# Binding a strand and its acidic loops in a papaya DUF724 protein

An isoleucine on a beta strand lies at the centre of this site on DUF724 domain-containing protein 6-like from Carica papaya, with hydrophobic neighbours and acidic loops nearby. The starting design was a 64-residue minibinder that laid two helices across it. All structures and binding changes here came from a computational model judging predicted interfaces, and none was measured.

Target sequence (possibly one domain of the protein): MKFKIGDEIEVSSREEGYLGSYYEGTVAMKISKTTCLVEYKNLIEDDGSGPLTEITAINEIRPKPPVIPFPTEDLSPGDKVDAFDNDGWWIGTICEKKGLGYVVHFHTTGETVTVPDTEKLRMHLDWIDEKWVSPKFGVRGWTN

Starting design: RRRRTPEERRQRRSARAFLAIYIRKLAEARERMAQRGEPSPDEYRHIRSLERQIALLIDDLRAD

A model of the two together, with the target as the first chain:
């Protein structure tokens, strides 16, 4: 897997508290064949000095997924989605429709939240063997 | 043993610089936690994150 400085990526950390999430960022620096420095889009340094940067294992990042039209009117209980919450995308399962949005359950945290705005939902895609795979629509040769 | 390229030398210098920065950050974070007496879950996560980042840098510097 090859990344360049400036590439838009997402971090899928296995660290406690972040399992099942994708946090947007860019490659700020290449440190070695297996590590890079990531600058996050939505996270801020603890002292407020600027965007959070972290030394990150390259096997925990993926390219920014393609933007795929997502007909939110067709979502049913049990459907897998990514929901934007706490400044990141979290893998969740649709529980029910509620008003103009949906109730979503996050298995990795045990939380259930109401997502009131469908702009905070996206199609869930896995990055496997350098291809985007949809649980609902199967393997596709999408590129970023 | 083959010689390191100029790029590899730059990367190692950067890794050493980050290591020094993060060791200082960890020491400061541990000192703040000791002064407060009872750390929060967020403070523990911060310490663990710094430790993980330091471990990644150390592993890099040990690899050829």
């Amino acid at each position: 897997m090859k990344f360049k400085i400036g590439d838009e990526i997402e971090v899928s950390s296995r660290e406690e508290g972040y399992l099942g999430s994708y946090y947007e960022g860019t490659v700020a620096m290449k440190i070695s064949k297996t590590t890079c420095l990531v600058e996050y889009k939505n996270l801020i340094e603890d002292d407020g000095s600027g965007p959070l940067t972290e030394i990150t294992a390259i096997n925990e990042i993926r390219p920014k997924p393609p933007v795929i039209p997502f007909p939110t009117e067709d979502l049913s209980p049990g459907d897998k989605v990514d929901a934007f919450d706490n400044d990141g995308w979290w893998i969740g399962t649709i529980c029910e429709k509620k008003g103009l949005g949906y109730v979503v359950h996050f298995h990795t945290t045990g939380e259930t939240v109401t997502v009131p705005d469908t702009e905070k939902l996206r199609m869930h895609l896995d990055w496997i063997d350098e291809k985007w795979v949809s649980p609902k629509f199967g393997v596709r040769g999408w590129t970023n | 043993r083959r010689r390191r390229t100029p790029e590899e030398r730059r990367q190692r210098r950067s890794a050493r610089a980050f290591l020094a920065i993060y060791i200082r950050k960890l020491a400061e974070a541990r000192e703040r936690m000791a002064q407060r007496g009872e750390p929060s879950p967020d403070e523990y996560r911060h310490i663990r994150s710094l430790e993980r980042q330091i471990a990644l840098l150390i592993d890099d510097l040990r690899a050829d």

That isoleucine, target I55, touched binder F18 and Y22 on the first helix and Q53, L56 and L57 on the second. Each step edited the working design, meaning the best so far, and was compared with it.

## Along the two helices

The first step changed F to M at position 18 and H to Y at position 46, and predicted affinity fell. Binder F18 had rested on target M29, L37 and I55, while H46 grazed target D46. The variant had no reliable pose, so neither edit could be singled out, and both were dropped.

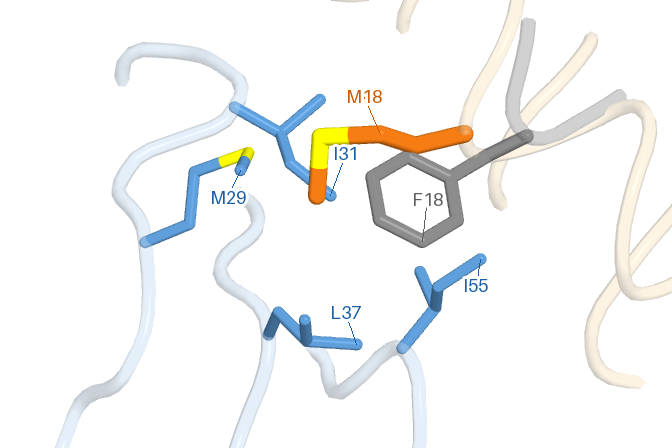
F to M at position 18, overlaid on the earlier pose by target M29, I31, L37 and I55, with the old side chain gray, the new one orange and target residues blue. Only one of the repeated predictions is pictured each time, with dashes for its possible hydrogen bonds; the text counts only contacts that most of the models share.

K to N at position 25 was predicted to be damaging. This first-helix lysine had no steady partner, and the variant could not be placed confidently, so contacts did not explain the loss.

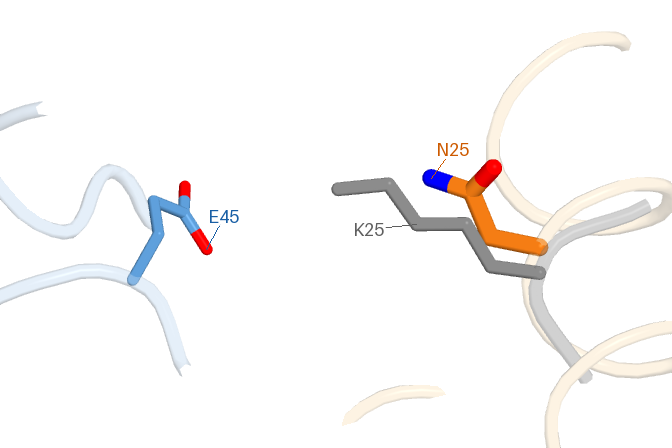
K to N at position 25, near target E45.

With S to D at position 14 and L to W at position 57, predicted affinity fell. Binder S14 had brushed target M29, and L57 had packed against target I31 and I55. Tryptophan may have been too bulky there, but the pose was uncertain and the aspartate could also have contributed.

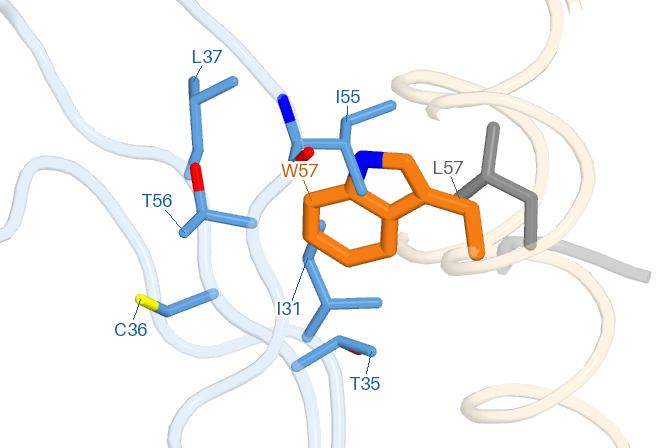
L to W at position 57, overlaid on the earlier pose by target I31, T35, L37 and I55.

## Around target I31 and I55

Predicted affinity rose with Q to E at position 11, and the edit was kept. This first-helix side chain moved from target I31 to S32, while binder D60 stopped packing against S32. The added negative charge may have suited nearby target lysines, although no salt bridge appeared.

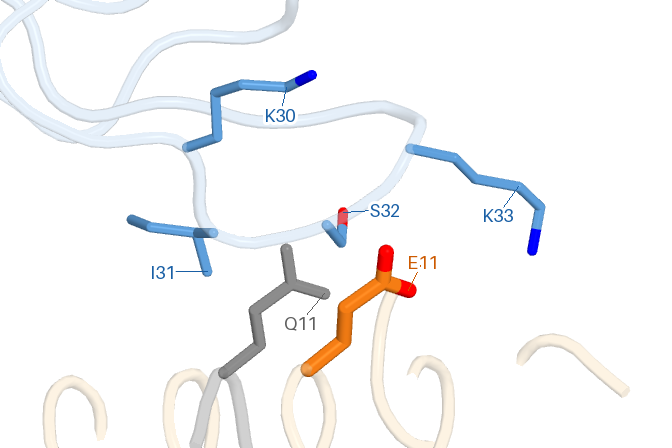
Q to E at position 11, with target K30, I31, S32 and K33.

L to Y at position 57 was predicted to be severely damaging. The leucine had lain against target I55, and with tyrosine no dependable pose emerged. Together with the earlier tryptophan variant, this suggested little room for an aromatic ring.

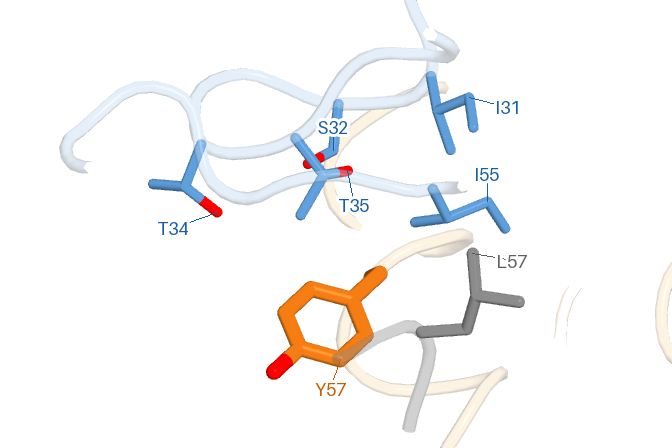
L to Y at position 57, with target I31, S32, T35 and I55.

Y to W at position 22 made predicted affinity rise sharply. Tyrosine had packed only on target I55, whereas tryptophan reached L37 as well. Its broader ring probably covered more of the hydrophobic strand surface, and it joined the working design.

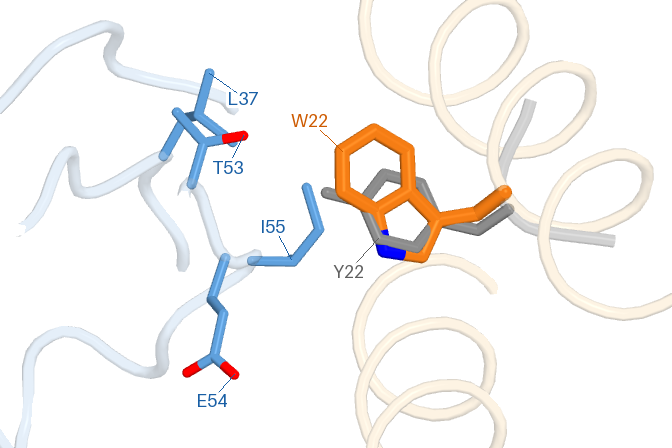
Y to W at position 22, with target L37, T53, E54 and I55.

## The first helix and the central strand

R to G at position 24 was predicted to be advantageous and was carried forward. Neither residue made steady contact with the target, and glycine usually destabilizes a helix, so the gain had no evident explanation.

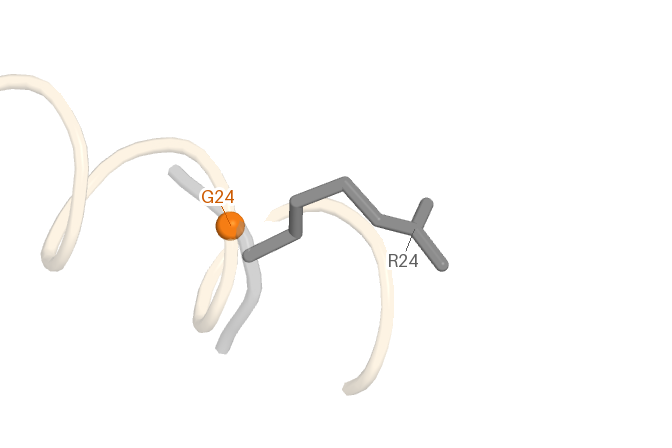
R to G at position 24, with no target residue close enough to draw.

Combining Q to L at position 53 with L to Y at position 57 made predicted affinity fall steeply. Binder Q53 had packed on target E54 and I55 and hydrogen-bonded to the I55 backbone, which a leucine side chain cannot do. L57 had touched target I31 and I55. The variant's pose was unresolved, and the tyrosine alone could have accounted for the loss.

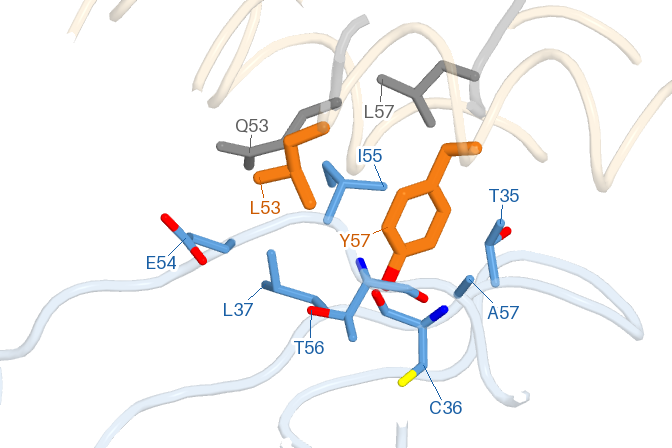
Q to L at position 53 and L to Y at position 57, overlaid on the earlier pose by target L37, E54, I55 and T56.

S to K at position 14 with A to S at position 15 was predicted to be highly damaging. Binder S14 had no steady partner, but the lysine formed a salt bridge with target D46 in a different pose. Position 15 lost its faint contact with target I31. The new charge pair apparently did not make up for leaving the earlier arrangement.

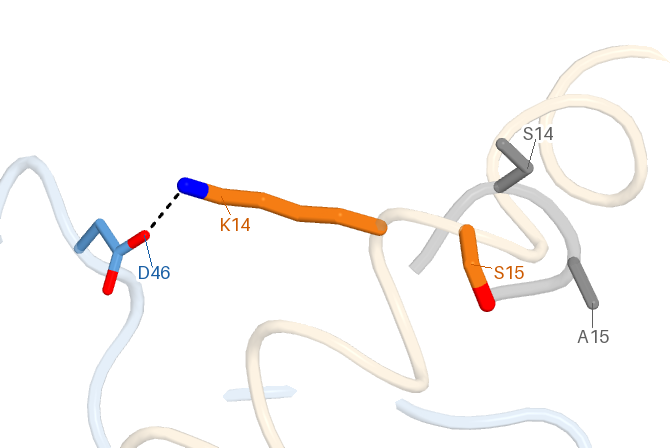
S to K at position 14 and A to S at position 15, with the old binder overlaid on the new pose by target D46.

S to E at position 14 left predicted affinity about level and was not kept. The glutamate only skimmed target M29, a nonpolar residue with little to offer a charge.

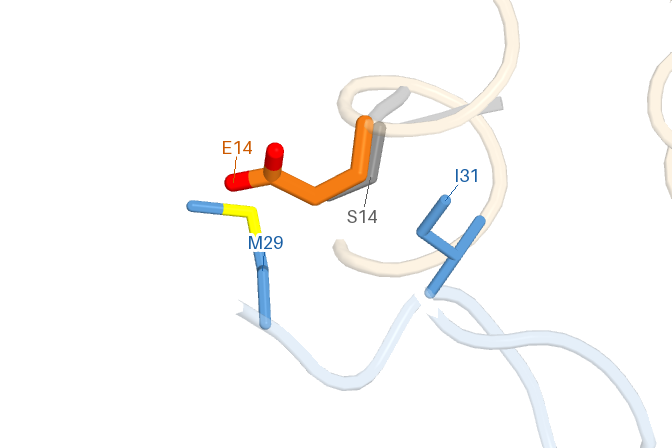
S to E at position 14, with target M29 and I31.

Predicted affinity fell a long way with Q to V at position 53, this time the only edit. Valine could not replace the glutamine's hydrogen bond to the target I55 backbone, and it is also short and poorly suited to helices. No trustworthy pose remained. Both nonpolar replacements were consistent with a need for that bond.

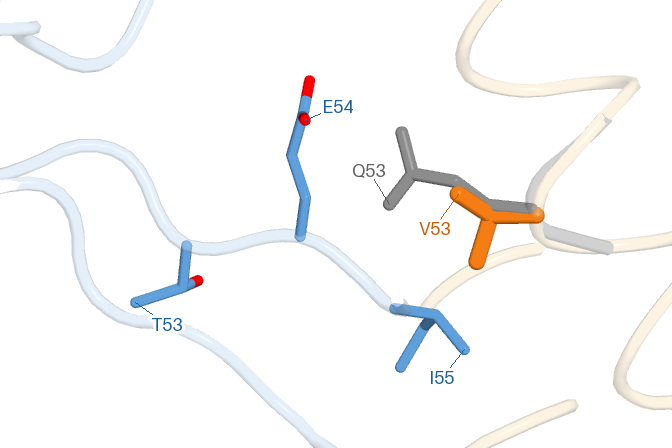
Q to V at position 53, overlaid on the earlier pose by target T53, E54 and I55.

W to Q at position 22 was predicted to be very damaging. Glutamine still touched target I55 but no longer reached L37, and a salt bridge that binder K25 had by then formed with target E45 disappeared. As with tyrosine, missing L37 went with weaker predicted binding, suggesting that the large ring mattered.

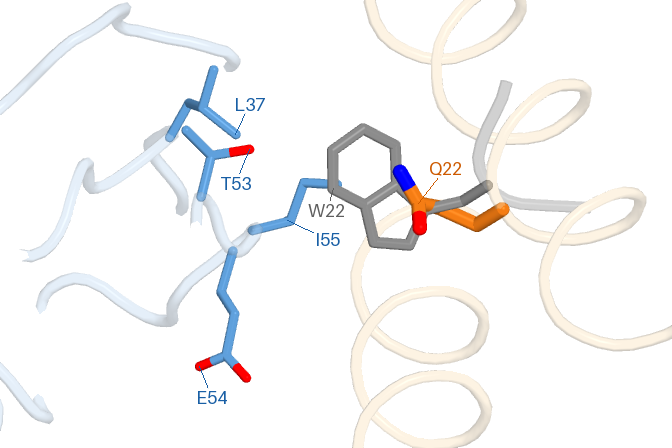
W to Q at position 22, with target L37, T53, E54 and I55.

## The acidic loops

The next step paired S to I at position 14 with H to R at position 46, and predicted affinity rose. Isoleucine packed on target I31, where serine had made no steady contact. On the second helix, histidine had been hydrogen-bonding to target D46, and arginine formed salt bridges with both D46 and target E54. Binder R32 also gained a salt bridge to D46, and binder Q53 a hydrogen bond to E54. Added hydrophobic cover and better charge pairing were both plausible causes, and the edits were kept together.

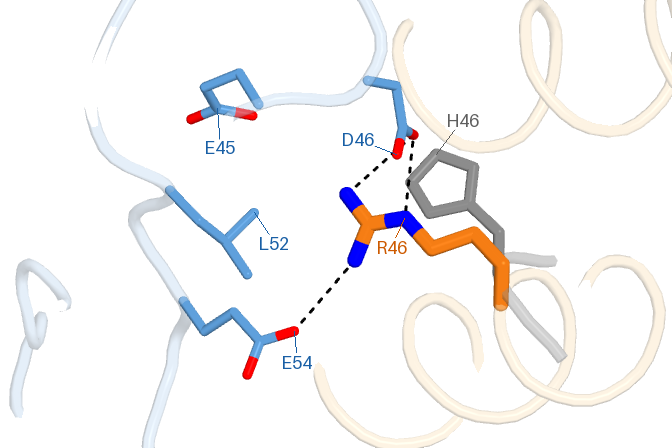
H to R at position 46, with target E45, D46, L52 and E54.

E to D at position 43 was predicted to be tolerated, with no gain to carry forward. Neither acid engaged the target steadily from this spot on the second helix.

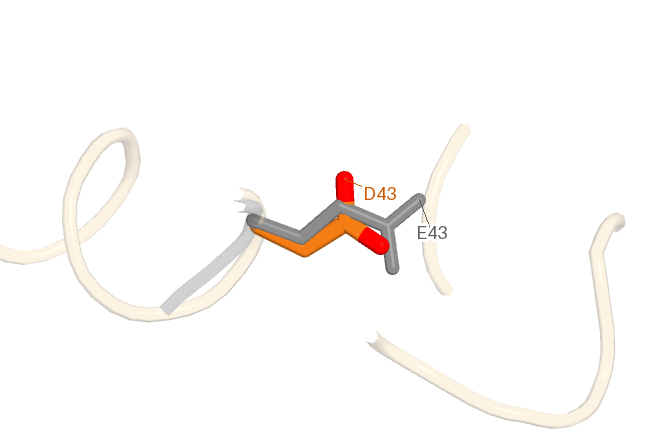
E to D at position 43, with no target residue near enough to show.

Predicted affinity held steady after R to N at position 45, and the working design stayed as it was. The arginine's glancing contacts with target E15, E16 and G17 vanished, while binder E7 gained a salt bridge with target K30. Lying near an acidic loop had apparently contributed little without a firm charge pair.

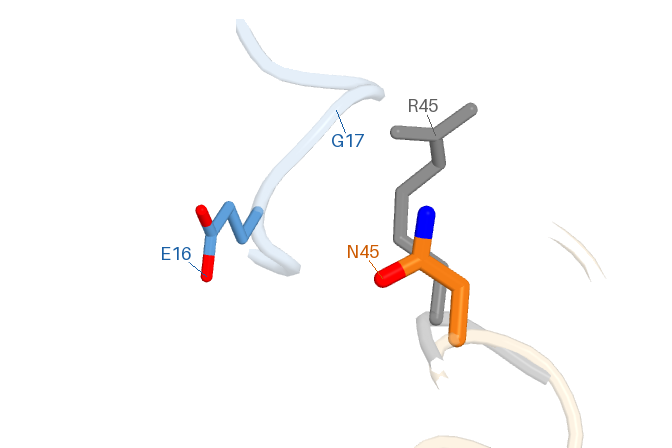
R to N at position 45, with target E16 and G17.

## The patch around target M29 and I31

E to Q at position 11, a return to the starting residue, was predicted to be tolerated and was not adopted. Both side chains only brushed target I31 and S32, though binder I14 picked up contact with target M29. The earlier benefit of glutamate thus seemed to depend on the rest of the design.

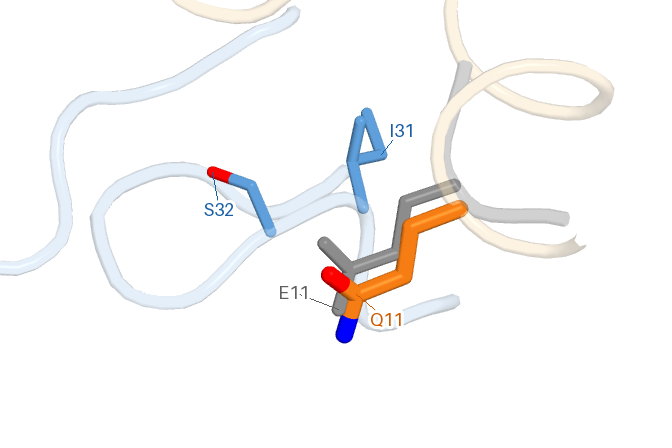
E to Q at position 11, with target I31 and S32.

F to Q at position 18 left predicted affinity essentially unchanged. Phenylalanine had spanned target M29, I31, L37 and I55, while glutamine touched only M29, and binder R52 lost its salt bridge to target E15. The contacts did not explain why this cost so little. The working design retained phenylalanine.

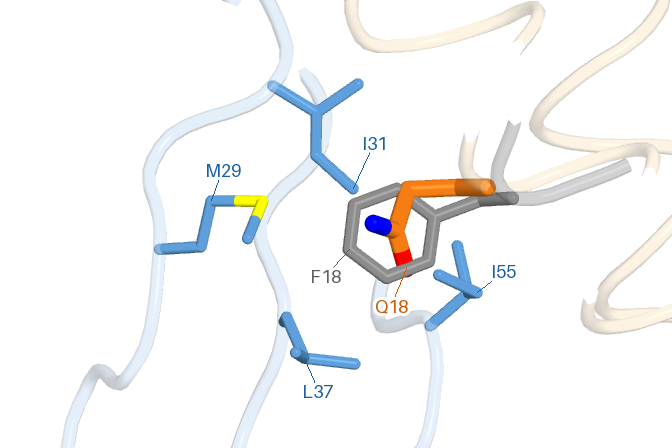
F to Q at position 18, with target M29, I31, L37 and I55.

Together, E to I at position 11 and F to Y at position 18 were predicted to be tolerated, and neither was kept. Isoleucine packed on target S32, which glutamate had only grazed. Tyrosine preserved the phenylalanine's contacts, as might be expected from so similar a ring.

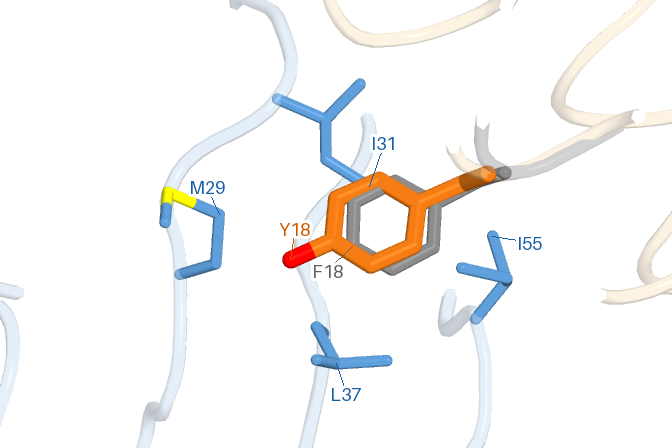
F to Y at position 18, with target M29, I31, L37 and I55.

## What the site favors

The best design carried E11, I14, W22, G24 and R46. Its interface was modelled with confidence, and its predicted affinity was far above that of the start.

Final design: RRRRTPEERRERRIARAFLAIWIGKLAEARERMAQRGEPSPDEYRRIRSLERQIALLIDDLRAD

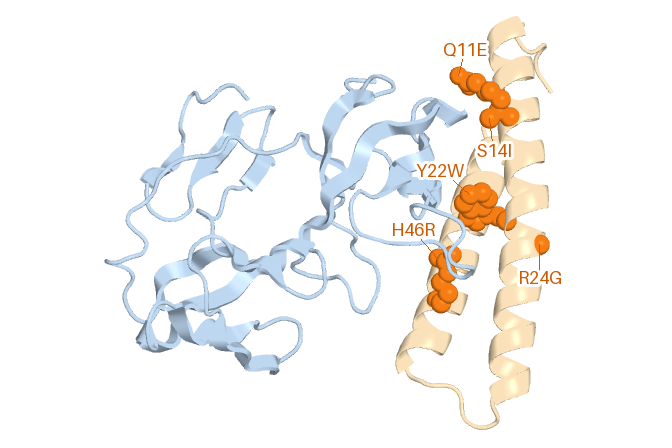
The final complex, with the target pale blue, the binder pale orange and the side chains that differ from the start as orange spheres.

The predictions favored a binder built around target I55. They called for a large aromatic at binder position 22, with tryptophan reaching target L37, a glutamine at 53 to hydrogen-bond with the strand backbone, and a leucine at 57 against target I31 and I55. Binder F18 covered much of the same patch but proved replaceable, and positions 11, 43 and 45 also accepted substitutions.

Around that core, the favored design matched positive side chains to target acids: binder K25 to E45, R32 to D46, R46 to D46 and E54, and R52 to E15 and E60. R46 was favored in combination with hydrophobic I14, which lay on target I31. Binder L56 packed along the central strand and binder D60 hydrogen-bonded to target S32 and T35, though neither was varied.

The predictions argued against aromatics at binder position 57, nonpolar replacements at 53, smaller side chains at 22, asparagine at 25, and the pairing of K14 with S15, which gained a salt bridge but changed the pose.